Target, thioredoxin from Cyanobacteriota: MSLTVDQITFNHEVLGASVPVLVNFWAPWCGVCRMVSPMLTDLQTQWQGQIKLVSINADENLKLANAYRLKNLPTVMLFDRGTLQCRFEDFQDRDDFRNAAENLQMALESLMLRQGCSA
Starting design, a 73-residue minibinder: DPKELSAEALRRVADILEERAEEGQEISPFQIFRILLSELGDIDLAYDLANEAENLSLEEFIEMLREKIKEAQ

Co-folded model of the target and the binder:
Amino acid sequence: MSLTVDQITFNHEVLGASVPVLVNFWAPWCGVCRMVSPMLTDLQTQWQGQIKLVSINADENLKLANAYRLKNLPTVMLFDRGTLQCRFEDFQDRDDFRNAAENLQMALESLMLRQGCSA
Amino acid sequence: DPKELSAEALRRVADILEERAEEGQEISPFQIFRILLSELGDIDLAYDLANEAENLSLEEFIEMLREKIKEAQ
Repeated sequence: MSLTVDQITFNHEVLGASVPVLVNFWAPWCGVCRMVSPMLTDLQTQWQGQIKLVSINADENLKLANAYRLKNLPTVMLFDRGTLQCRFEDFQDRDDFRNAAENLQMALESLMLRQGCSA
Repeated sequence: DPKELSAEALRRVADILEERAEEGQEISPFQIFRILLSELGDIDLAYDLANEAENLSLEEFIEMLREKIKEAQ
């Protein structure tokens, strides 16, 4: 369930979200970006409503891309409670996608344990 | 250094963009940023120039770069 976000909606949809947010910076000309979407959709399915998936078109949001100092596409970021937890960029081969997915999974598990512990 | 424009680096960017324009290629704002970053080595300057390009055609942006090159010399 991917929501399209821009610089107008970013604060509300990403920084103000009540669940962790996976942010996917992409562009129409970016072929490698198409390979990131399945990885993120698999994570979203696994976590079933406990995370939010957001996509941002970098060509239409240069100021936002600059704010997060993007150098390449795709760039994937994980936010929790308004704080950037980790980012992944420089996707070149299948190991890069697998490593990002594994690290995102571990980060999400850690975040959810903190929330569960307080309960 | 981050506040100064390098005429040589800007010339390389303009040459790259001019070649793409001659081939009829479209180039997006983020792609322009990537070329600027690669040649200038300064992310802030690259974003500043890419934002100036946002409302220009590729040919208009190339002309703007050529003018900046002349001013820097």
Every structure, contact and binding outcome described here was computed, and none has been measured in a laboratory.

The first variant combined L10I, E18Q and F33Y on the starting design, which served as the baseline. Binder residues L10 and E18 sit on helix 1 and had no steady contact with the target. F33, on helix 2, packed against the target's K71. Together the edits are predicted to be strongly deleterious. The side chain of Y33 formed a hydrogen bond to the backbone of the target's L70 but gave up the packing on K71. Nearby, the binder's F30 gained contact with A65, while I43 lost K71. A polar hydroxyl in place of a wholly nonpolar ring edge may have cost more than the new bond returned, but three edits changed at once and the blame cannot be assigned. The starting design remained the baseline.

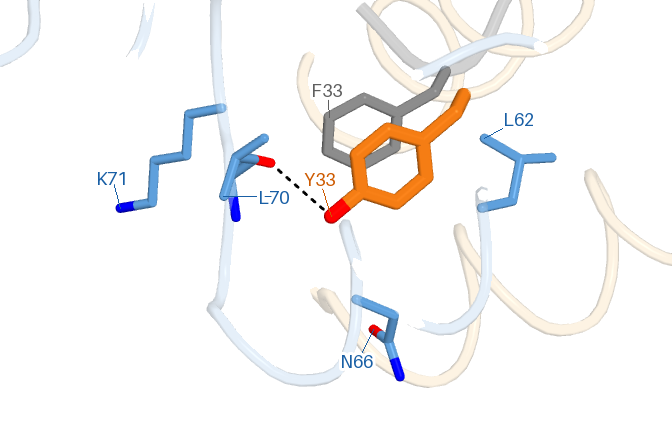
Close-up of F33Y, with the old side chain in gray, the new one in orange and the target's L62, N66, L70 and K71 in blue. Only one of the repeated predictions is pictured each time, with dashes for its possible hydrogen bonds; the text goes by what most predictions agree on, which may be fewer bonds.

Next came F30V/F33Y/A50I. In the baseline, the binder's F30 on helix 2 packed on the target's W29, A58, L70, K71, N72 and L73, and its backbone made a hydrogen bond to D59. F33 packed on K71, and A50, on helix 3, only grazed L62. This variant, too, is predicted to be strongly deleterious. The model did not settle on a reliable bound arrangement, so no new contacts can be read. Valine is smaller than phenylalanine and has no aromatic ring, which may have left the surroundings of F30 poorly filled, though the other two edits could have contributed. The baseline did not change.

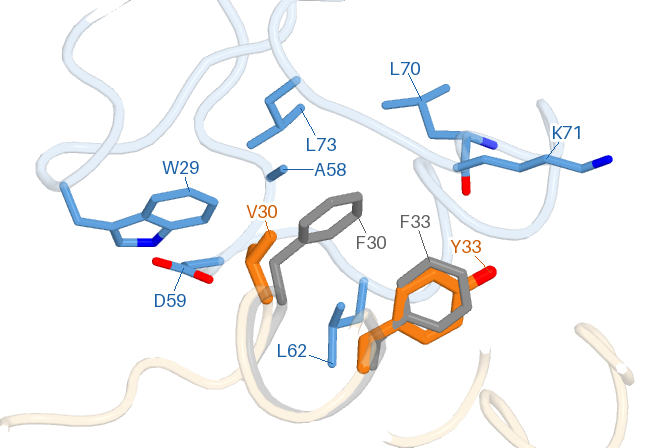
F30V and F33Y laid onto the earlier design's pose, with the target's W29, A58, D59, L62, L70, K71 and L73.

E23A/F61T/I69A altered three binder positions, one on helix 1 and two on helix 4. None of the original residues had a steady contact with the target. The combination is predicted to be beneficial. The new residues made no steady target contacts either, so the interface does not explain the gain, and nothing here shows which of the three edits mattered. All three were carried forward, and the design containing them became the baseline.

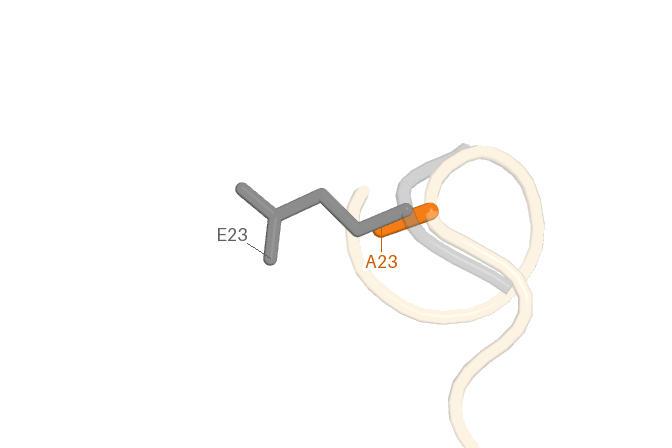
Close-up of E23A, where no target residue lies near enough to be drawn.

The following variant made F33Y alone on the new baseline, where F33 still packed on the target's K71. By itself the edit is predicted to be strongly deleterious. Y33 again bonded through its side chain to the backbone of L70. Around it, the binder's P29 lost L62, F30 lost K71, and R34 lost a side-chain hydrogen bond to the backbone of K71; F30 gained A65 and Y47 gained L62. With no other edit present, the result fits the idea that this spot favors a nonpolar ring over one carrying a hydroxyl. The baseline stayed as it was.

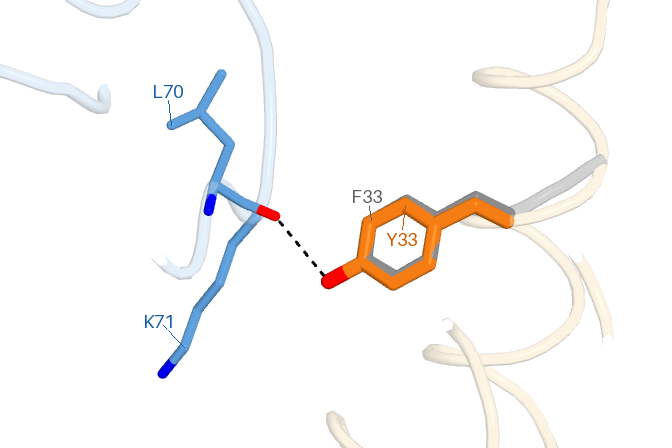
Close-up of F33Y, with the target's L70 and K71.

Q31H changed another helix 2 residue. Q31 packed on the target's W29. The edit is predicted to be deleterious, though less severely than F33Y. H31 made no steady contact with the target, so losing the packing on W29 is the likeliest reason, and histidine's ring offered no replacement in the model. Q31 was kept.

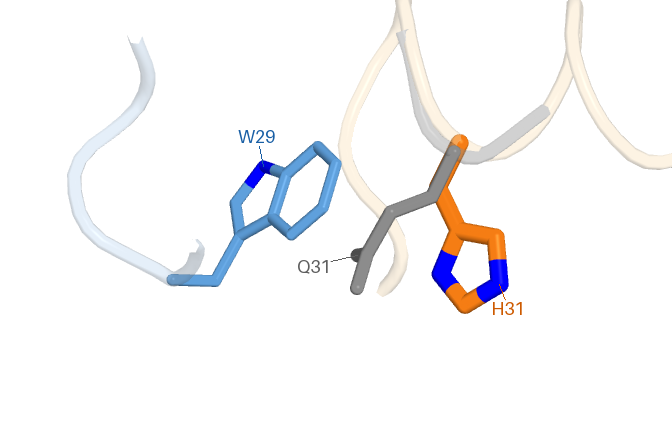
Close-up of Q31H, with the target's W29.

With Y47V, attention moved to helix 3. The side chain of Y47 made hydrogen bonds to the backbone of the target's A65 and L70, and it also packed on A65 and N66. The edit is predicted to be strongly deleterious, and the model no longer gave a trustworthy pose. Valine has no polar group in its side chain, so it could not have made either hydrogen bond, which probably accounts for much of the loss. Y47 stayed in the baseline.

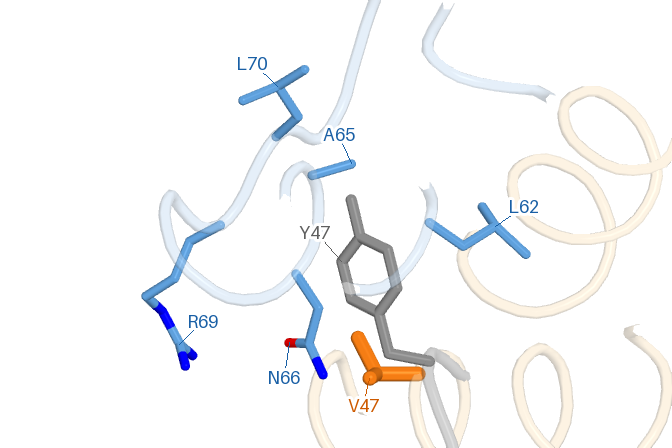
Y47V laid onto the earlier design's pose, with the target's L62, A65, N66, R69 and L70.

F30L tested the central helix 2 position on its own. F30 packed on the target's W29, A58, L70, K71, N72 and L73, with a backbone hydrogen bond to D59. Replacing it with leucine is predicted to be strongly deleterious, and again no dependable set of contacts emerged. Leucine is nonpolar but not aromatic, which suggests that greasiness alone does not satisfy this site. Phenylalanine was retained.

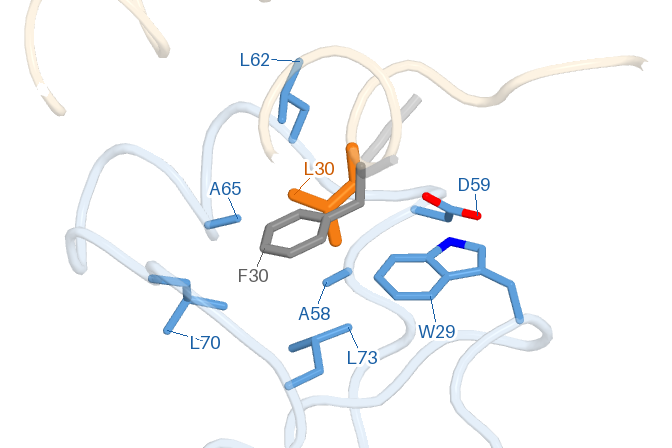
Close-up of F30L, with the target's W29, A58, D59, L62, A65, L70 and L73.

F30Y kept the aromatic ring at the same position and added a hydroxyl. The residue being replaced was the same F30, with the same broad packing and backbone bond to D59. This variant is predicted to be strongly deleterious as well, without a pose clear enough to show where Y30 would sit. The likely problem is the added polar group, since much of what F30 touched on the target is nonpolar. The baseline was unchanged.

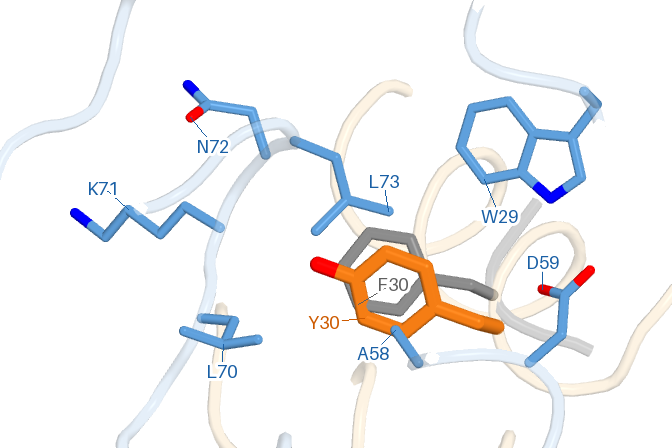
Close-up of F30Y, with the target's W29, A58, D59, L70, K71, N72 and L73.

L37Q replaced a leucine farther along helix 2 that packed on the target's K71. The edit is predicted to be deleterious. Q37 had no steady contact with the target. Glutamine is close to leucine in size but polar, so the loss probably reflects the missing nonpolar surface against the carbon chain of K71. L37 remained.

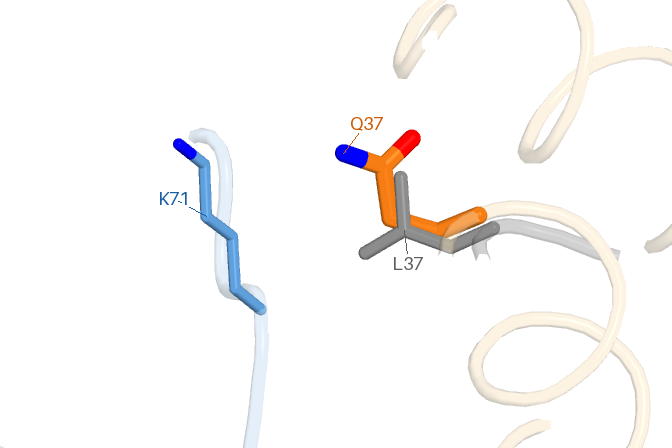
Close-up of L37Q, with the target's K71.

The variant Q31V/F33L/R34N changed three helix 2 residues together. Q31 packed on the target's W29, F33 packed on K71, and the side chain of R34 made a hydrogen bond to the backbone of K71. The set is predicted to be strongly deleterious, and the model offered no reliable interface from which to read replacements. Asparagine is shorter than arginine and uncharged, and leucine lacks a ring, so either could have hurt; the combination does not separate them. None of the edits was kept.

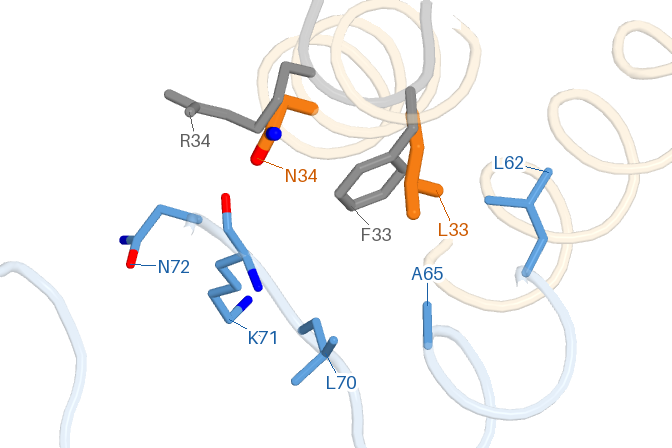
Close-up of R34N and F33L, with the target's L62, A65, L70, K71 and N72.

F30M/Y47W/E54I spanned helices 2 and 3. F30 and Y47 held the contacts already described, and E54 packed on the target's L62. This variant is predicted to be strongly deleterious, with no confident placement of the new side chains. Methionine gives up the aromatic ring at position 30, and tryptophan gives up the tyrosine hydroxyl at 47; either change is a plausible cause, but the variant cannot tell them apart or clear E54I. The baseline carried on without them.

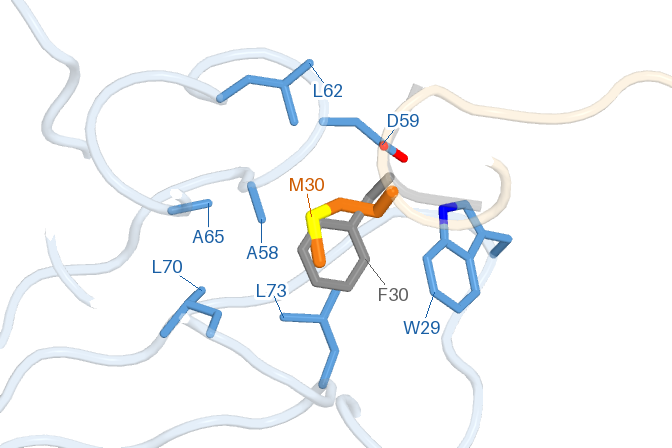
Close-up of F30M, with the target's W29, A58, D59, L62, A65, L70 and L73.

N51K addressed a helix 3 residue at the edge of the interface. N51 made only faint contact with the target's L62, K63 and N66. The edit is predicted to be deleterious. K51 kept no more than a light touch on N66. A likely reason is charge: the edit placed a positive side chain near the target's K63, which is also positive. Asparagine was kept at this point.

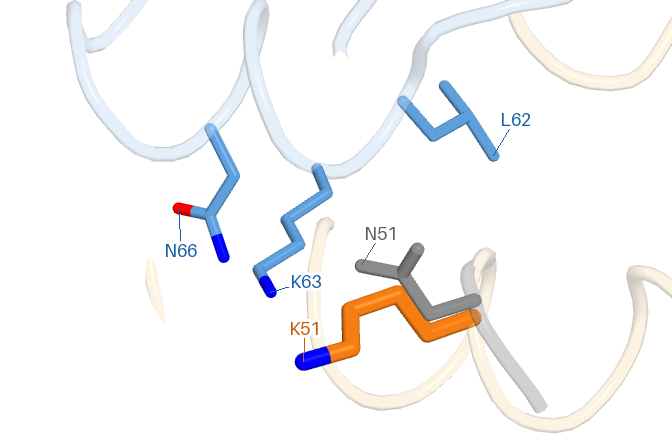
Close-up of N51K, with the target's L62, K63 and N66.

P29Q changed the proline at the start of helix 2, which packed on the target's D59 and L62. It is predicted to be deleterious. Q29 only skimmed those same two residues, and the binder's E54 lost its packing on L62. Swapping a compact nonpolar side chain for a polar one probably weakened the contact with L62. P29 stayed in place.

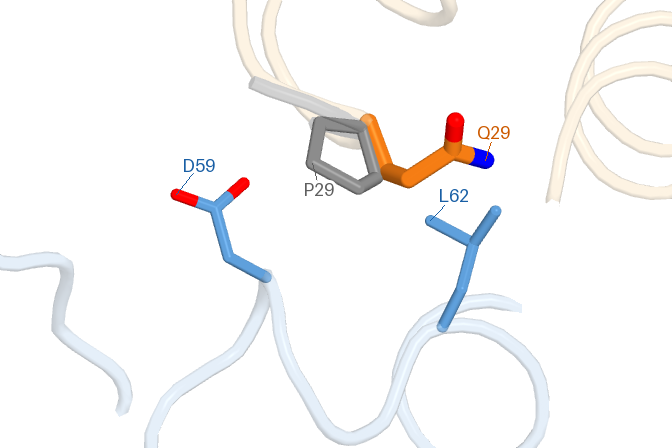
Close-up of P29Q, with the target's D59 and L62.

Y47N returned to helix 3 with a smaller polar residue. Y47 bonded through its side chain to the backbone of the target's A65 and L70 while packing on A65 and N66. The variant is predicted to be strongly deleterious. N47 still packed on N66, but both hydrogen bonds and the contact with A65 were gone. Asparagine can form hydrogen bonds, so its shorter reach and missing ring are the likelier shortcomings. Tyrosine was retained.

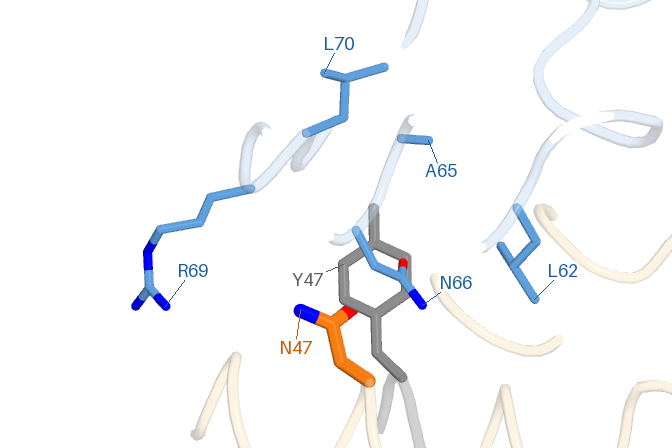
Close-up of Y47N, with the target's L62, A65, N66, R69 and L70.

P29Y/A50Y/E54V put two large aromatic residues and a valine around the target's L62. Beforehand, P29 packed on D59 and L62, A50 barely reached L62, and E54 packed on it. The combination is predicted to be strongly deleterious, and its bound arrangement was too uncertain to give contacts. Crowding from the two tyrosines is a reasonable guess, but the edits were not tested separately. The baseline held.

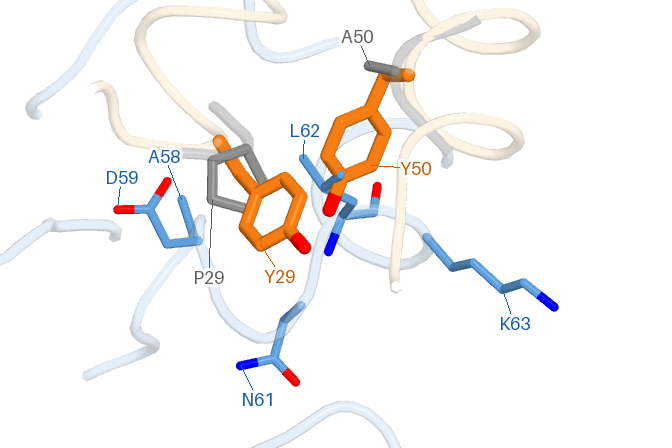
P29Y and A50Y laid onto the earlier design's pose, with the target's A58, D59, N61, L62 and K63.

N51E revisited position 51 on helix 3, where asparagine lightly touched the target's L62, K63 and N66. The edit is predicted to be beneficial. E51 packed on L62 and K63, formed a salt bridge with K63 and made a hydrogen bond to N66. The opposite charges of glutamate and lysine offer a simple explanation, one that also fits the predicted harm from lysine at this position. N51E joined E23A, F61T and I69A in the new baseline.

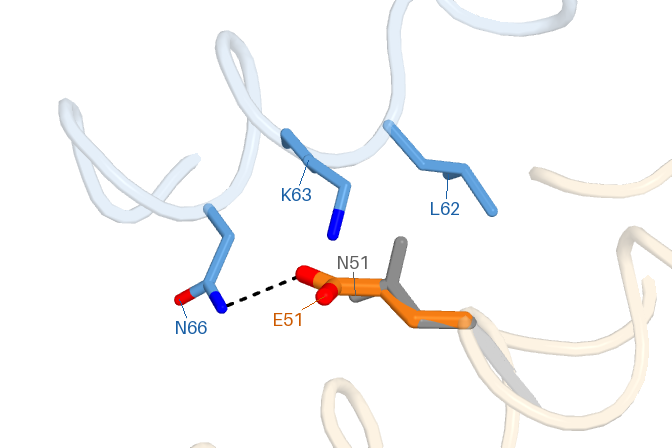
Close-up of N51E, with the target's L62, K63 and N66.

L37W placed a much larger nonpolar residue on helix 2, where L37 packed on the target's K71. The variant is predicted to be deleterious. W37 kept the contact with K71, but neighboring binder residues lost theirs: F30 with L62, F33 with K71, and I43 with R69. The bulk of tryptophan probably disturbed the packing around it. L37 was kept.

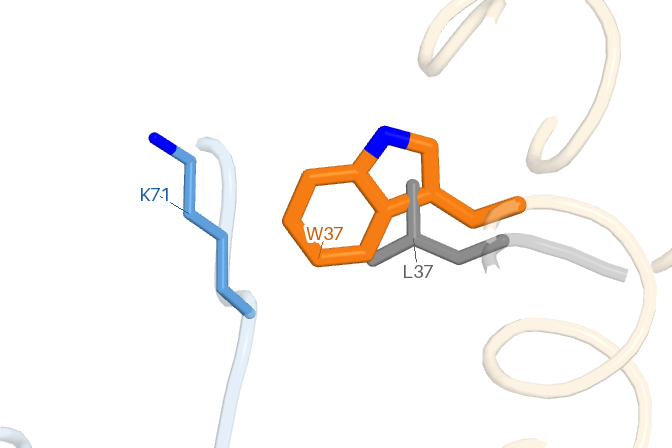
Close-up of L37W, with the target's K71.

The best design was therefore the starting sequence with E23A, F61T, I69A and N51E. Compared with the start, it is predicted to be strongly beneficial, with a confident modelled interface.

Final design: DPKELSAEALRRVADILEERAEAGQEISPFQIFRILLSELGDIDLAYDLAEEAENLSLEETIEMLREKAKEAQ

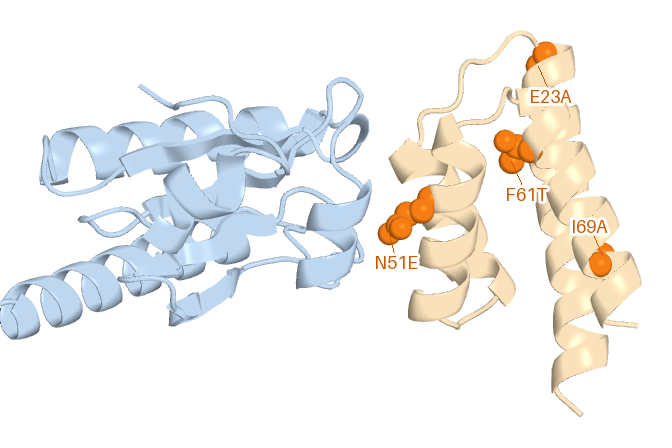
The whole final complex, with the target in pale blue, the binder in pale orange and the side chains that differ from the start as orange spheres.

For this target, the predictions favor a binder built around two aromatic residues. Position 30 wants phenylalanine: leucine and tyrosine each failed alone, so both the ring and its nonpolar character seem to matter against the target's W29, A58, L70 and L73. Position 47 wants tyrosine, whose side chain combines packing with hydrogen bonds to the backbone of A65 and L70; valine and asparagine were each poor substitutes.

Around them, position 33 favors phenylalanine over tyrosine, even though tyrosine gained a hydrogen bond. Position 37 favors a nonpolar side chain of moderate size, since glutamine lost K71 and tryptophan upset its neighbors. Proline at 29 and glutamine at 31 did better than the single replacements tried, glutamine and histidine respectively. At position 51, a negative charge suits the target's K63 and a positive one does not.

Some points remain open. R34 and E54 were changed only alongside other residues, so their own importance is unproven, and the salt bridge between the binder's D44 and the target's R69 was never tested. The gain from E23A/F61T/I69A shows that edits away from the interface can matter, without showing which one did. What to avoid is clearer: hydroxyls added to the phenylalanines at 30 and 33, loss of the tyrosine at 47, oversized residues at 37, and positive charge beside K63.